User: How does this nanobody sit on its target, an EthD domain-containing protein?

Target: MIKYIALYKRPADAEDFDEKYFGSHLPLIDRTPGLLRQEVAHVTRTYVPGFLGDAEPYLIAELYFESEAAMKAAFKSPEWQAGGANLTEIGGMDLVAMFAAEIKEEL

Starting binder: QLQLVESGGGLVQAGGSLRLSCTASGSMNDSGWFRQGPGKEREFVAVISARTGSPYYVDSVKGRFTISRDNAKNTLYLQMNSLKSEDTAVYYCAAYERSNRKVTIYWGKGTRVTVSS

Expert: It lies along a helical stretch. Binder F34, Y96, I105 and W107 surround target P27, while binder F44 and V47 cover target S24 and G23. At an acidic patch, binder R51 pairs with target E15, and binder T52 hydrogen-bonds to target E19. Numbering is sequential, not by antibody convention. All complexes here are modeled, and all outcomes are predictions, not measurements. Each step makes substitutions in the template, the best binder so far.

User: Does the D30Y+R101G+I105V variant hold the target more tightly?

Expert: Yes, far more tightly in the prediction, and it becomes the template. Y30 gains contact with target D18, E19 and F22, while V105 keeps to target P27 and D30. Binder G101 and V103 form backbone hydrogen bonds with target V40 and Q38. Glycine may let the loop pair with that strand, though no substitution is isolated.

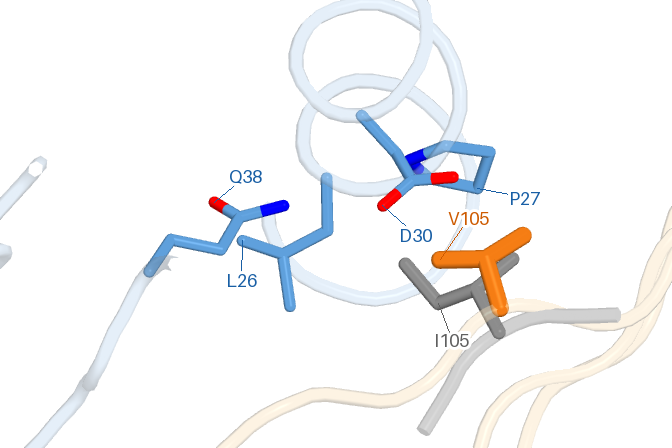
I105V near target L26, P27, D30 and Q38, with the old side chain gray, the new orange and the target blue. Here and below, any dashes link polar atoms that lie close in one sampled model; the text follows the consensus of the predictions, so the two can differ.

User: Is K102R harmful or helpful?

Expert: Neither, by prediction, so the template stays. Arginine keeps lysine's contact with target E39 but also meets target R37, whose like charge may offset any gain.

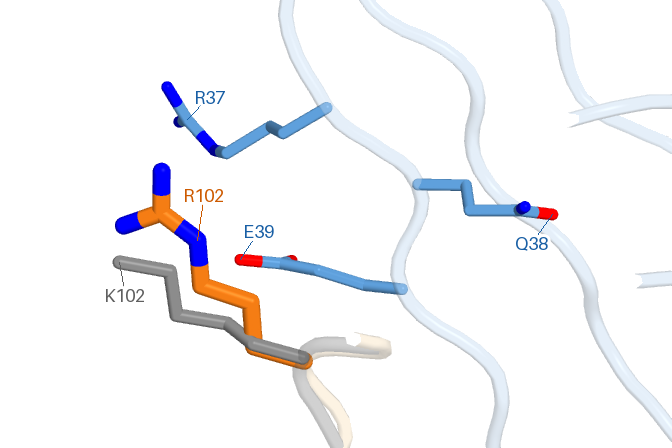
K102R beside target R37, Q38 and E39.

User: Does Y30N strengthen binding?

Expert: No, predicted binding stays about the same, and Y30 remains. Asparagine gives up the packing against target D18 and E19 and only grazes F22, suggesting the ring is dispensable.

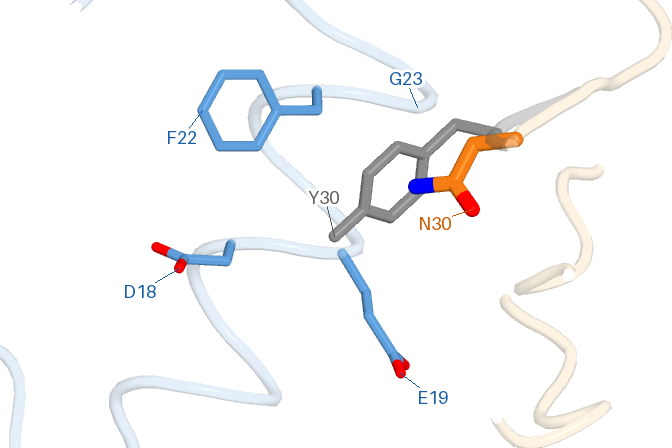
Y30N beside target D18, E19 and F22.

User: After V47Q+Y56D+R98T, does the binder bind more or less avidly?

Expert: Less avidly, as modeled, so these are dropped. Q47 gains a hydrogen bond to target E19's backbone, but D56 loses target I90, and T98 loses target F22 and V40. Aspartate may also suit this acidic surface poorly.

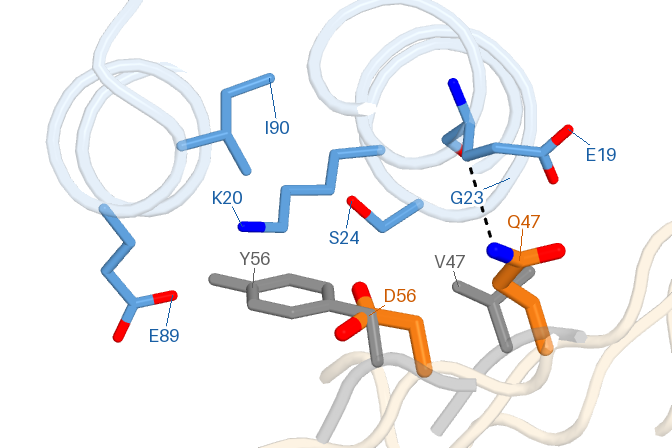
Y56D and V47Q near target E19, K20, G23 and I90.

User: Does the Y96I variant grip more tightly?

Expert: Yes, its predicted grip tightens, making it the template. Tyrosine lies against target F22 and L26, whereas isoleucine rests on target P27. A smaller side chain may fit this helix face better.

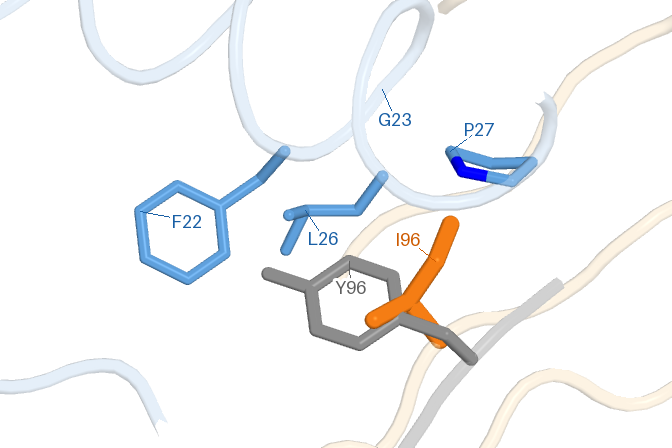
Y96I beside target F22, L26 and P27.

User: Is Y30F+S49N+K102W harmful or helpful?

Expert: Neither, the prediction suggests, and none is kept. F30 packs much like tyrosine. N49 and W102 add hydrogen bonds to target E19 and E39 respectively, but binder T52 loses its own to target E19.

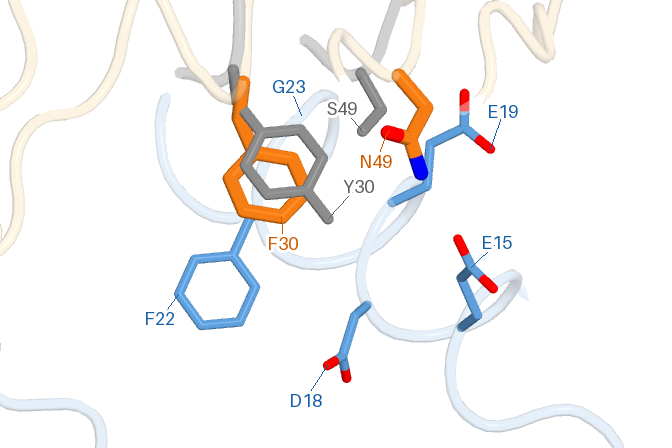
Y30F and S49N near target E19 and F22.

User: Does S31M+T52S+S54R+K102R strengthen binding?

Expert: Yes, it strengthens predicted binding, and all four enter the template. R54 gains a salt bridge to target E15, and R102 one to target E39. S52 preserves the bond to target E19, and M31 makes no lasting contact. Since K102R alone changes little, R54 is a plausible but unproven contributor.

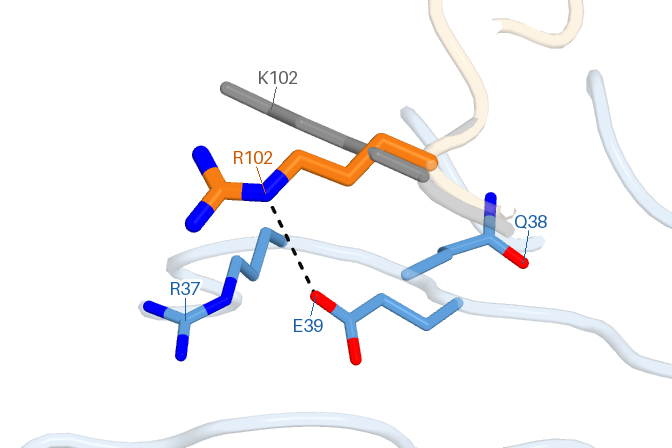
K102R near target R37, Q38 and E39.

User: After T104Y, is binding more or less avid?

Expert: Apparently neither; computed binding looks unchanged, so the template stands. Neither threonine nor tyrosine steadily reaches the target from here.

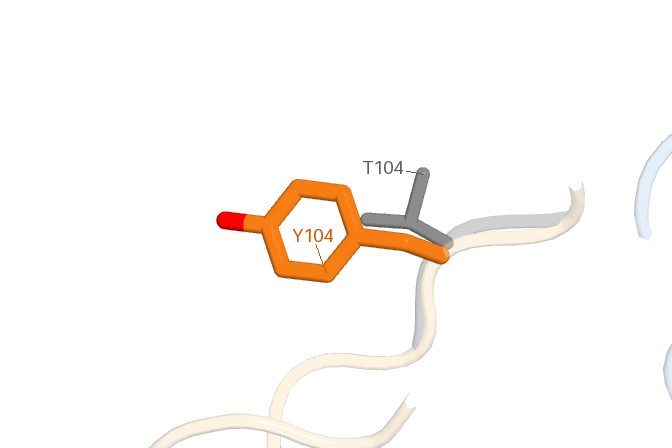
T104Y, with no target residue close enough to draw.

User: Does the N29D+S49N+A50V variant hold on more tightly?

Expert: Seemingly not; its predicted grip stays similar, and it is set aside. Binder positions 29 and 50 remain off the interface. N49 bonds to target E19 as binder S52 lets go, perhaps an even trade.

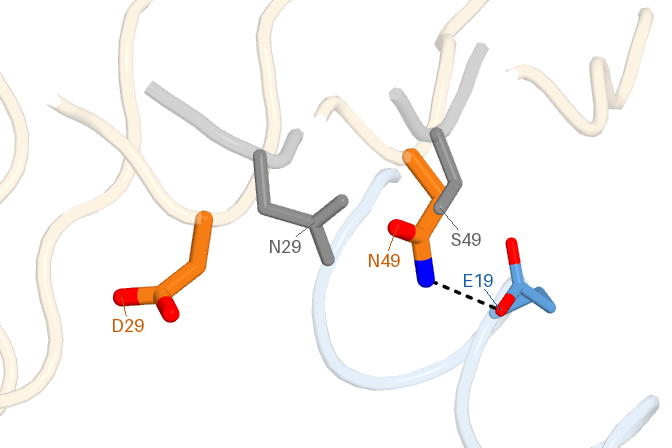
S49N and N29D, shown with target E19.

User: Is Y30D+S52L+Y56R+I96L harmful or helpful?

Expert: Harmful, by prediction, so the template stays. R56 forms salt bridges with target D16 and E19, and L96 reaches more of the helix. However, Y56's packing against target K20, S24 and I90 disappears, L52 cannot hydrogen-bond to target E19, and D30 brings negative charge toward the acidic patch. Any of these could be responsible.

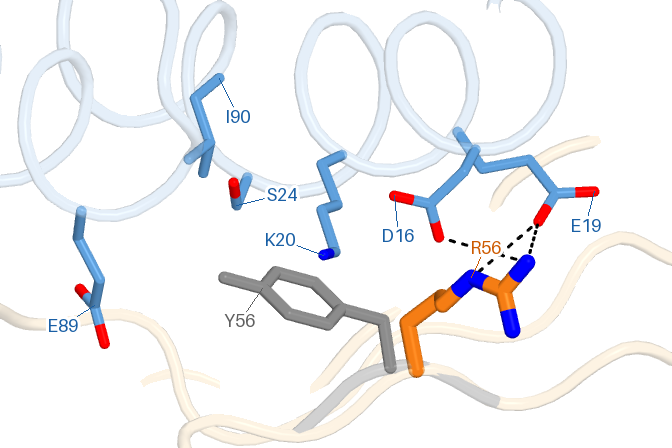
Y56R near target D16, E19, K20 and I90.

User: Does Y30H+S52W+Y56Q strengthen binding?

Expert: No, predicted binding gets weaker, and the set is dropped. H30, W52 and Q56 hydrogen-bond to target E19, E15 and D16 respectively. These may not repay losing S52's bond to target E19 and Y56's contact with target S24 and I90.

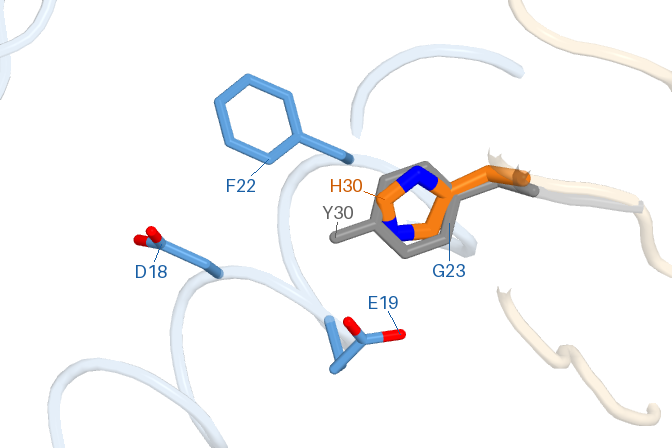
Y30H beside target D18, E19 and F22.

User: After N100R, does it bind more or less avidly?

Expert: Neither, as modeled, so N100 stays. Neither side chain settles against the target, leaving the added charge without a partner there.

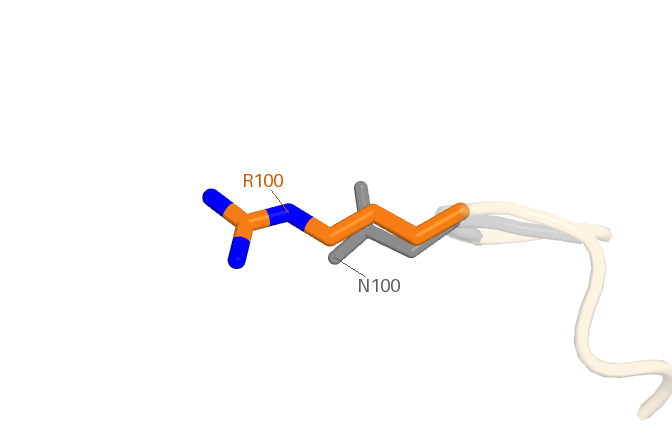
N100R, with no target residue near enough to show.

User: Does the M28A+S49N+R54S+I96T variant grip more tightly?

Expert: Seemingly not; the computed grip is similar, and the template stands. S54 loses the bridge to target E15, and T96 only brushes target P27. New hydrogen bonds from N49 to target E19 and binder R98 to target V40 may compensate. Binder position 28 stays out of contact.

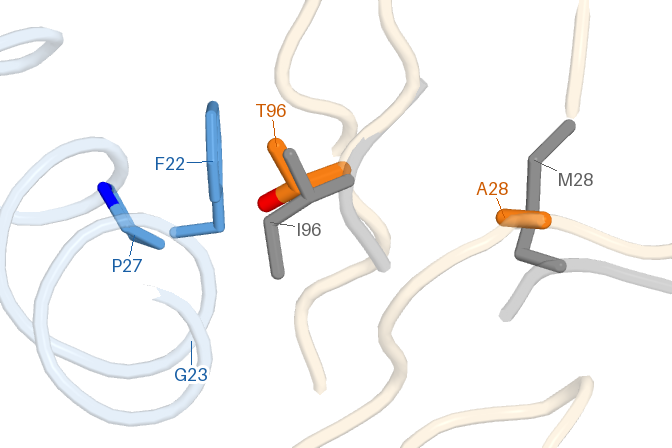
I96T and M28A, shown with target F22, G23 and P27.

User: Is S49N+R51K+T104Y harmful or helpful?

Expert: Neither, in the prediction, and nothing carries forward. N49 again bonds to target E19, while binder positions 51 and 104 have no stable contact in either template or variant.

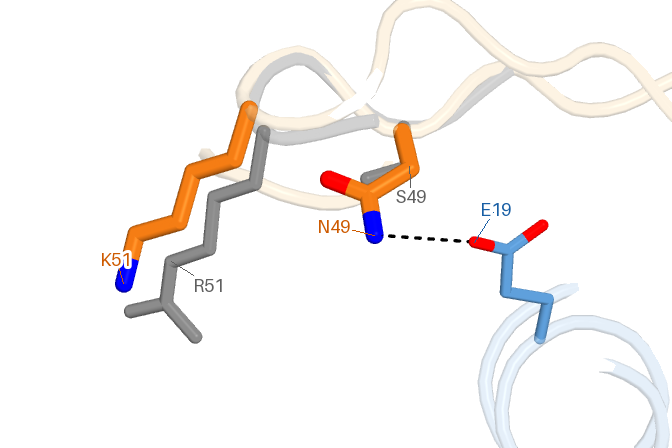
S49N and R51K, shown with target E19.

User: Does Y56N+I96V+R102G+V103P strengthen binding?

Expert: No, predicted binding gets far weaker, so the template stays. Proline lacks a backbone NH, and binder position 103 loses its bond to target Q38; binder G101's bond to target V40 goes too. Broken strand pairing is a likely cause, but G102 also forfeits the bridge to target E39, and N56 loses target S24 and I90. V96 still meets target P27.

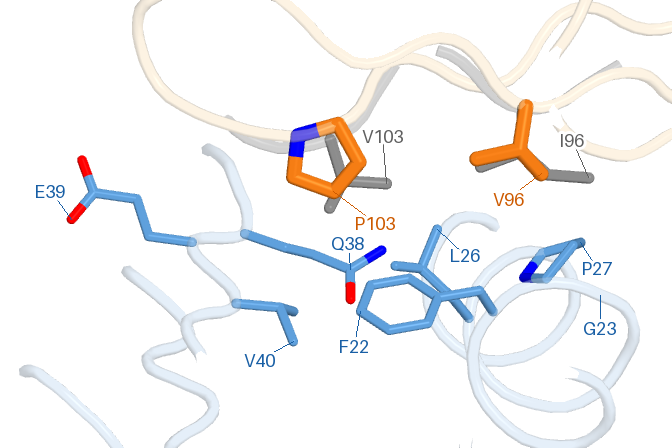
V103P and I96V near target L26, P27, Q38 and V40.

User: After R54K+I96Y+R98K, is binding more or less avid?

Expert: Less avid, by prediction, so these are discarded. K54 touches target E19 instead of bridging to E15, K98 only skims target F22, and Y96 shifts from target P27 to F22 and L26. Undoing Y96I plausibly explains part of the loss.

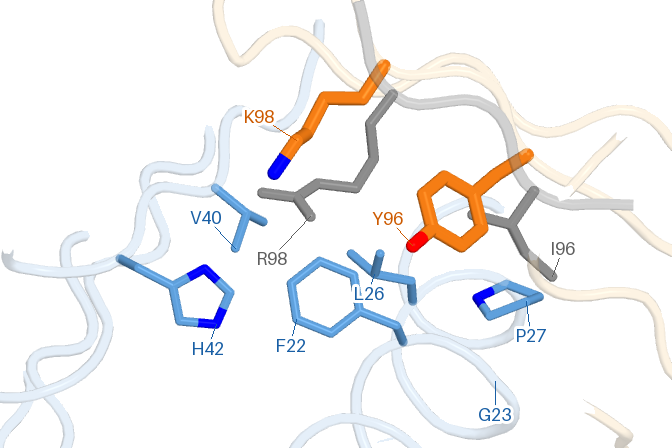
I96Y and R98K near target F22, L26, P27 and V40.

User: Does the S49N+E97V+R98L variant hold on more tightly?

Expert: Yes, its predicted hold tightens, and it becomes the template. Binder N49 and Y30 bond to target E19 in place of binder S52. V97, like the glutamate, makes no lasting contact, and L98 trades target F22 for glancing contact with L26 and V40. Other steps containing S49N bring no gain, so the contacts leave this one largely unexplained.

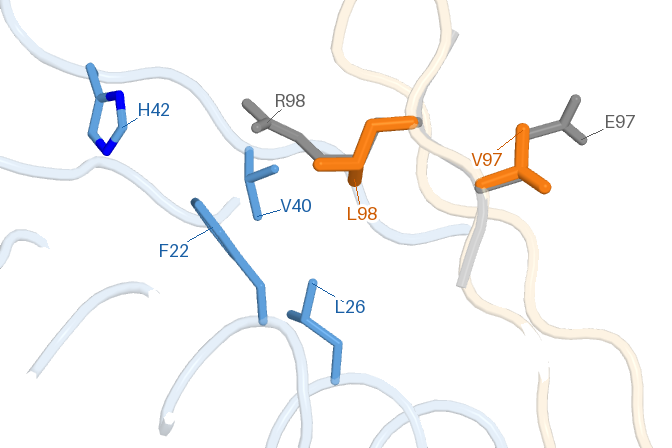
R98L and E97V, shown with target F22, L26 and V40.

User: Which design is best overall, and what does this target want?

Expert: That last template is best, predicted to bind far better than the start. It carries D30Y+S31M+S49N+T52S+S54R+Y96I+E97V+R98L+R101G+K102R+I105V.

Final binder: QLQLVESGGGLVQAGGSLRLSCTASGSMNYMGWFRQGPGKEREFVAVINARSGRPYYVDSVKGRFTISRDNAKNTLYLQMNSLKSEDTAVYYCAAIVLSNGRVTVYWGKGTRVTVSS

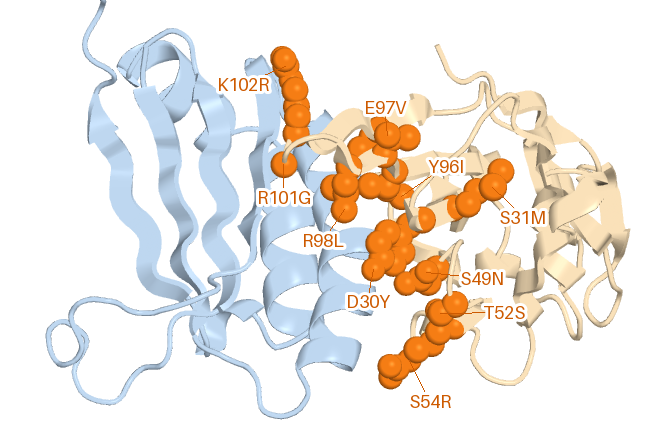
The final complex, with the target pale blue, the binder pale orange and side chains that differ from the start as orange spheres.

The predictions favor nonpolar cover around target P27 from binder F34, I96, V105 and W107, with isoleucine preferred over tyrosine at 96. They also favor a loop whose backbone pairs with target V40 and Q38, supplied by binder G101 and V103. The target's acidic E15, D16 and E19 appear to suit a positive side chain at binder 54 and hydrogen-bond donors around binder 30, 49 and 52, though extra polar bonds do not guarantee a gain.

They argue against proline at binder 103, added negative charge facing the acidic patch, and replacing binder Y56, whose ring rests on target K20. Each of those cautions comes from combined substitutions and remains an inference.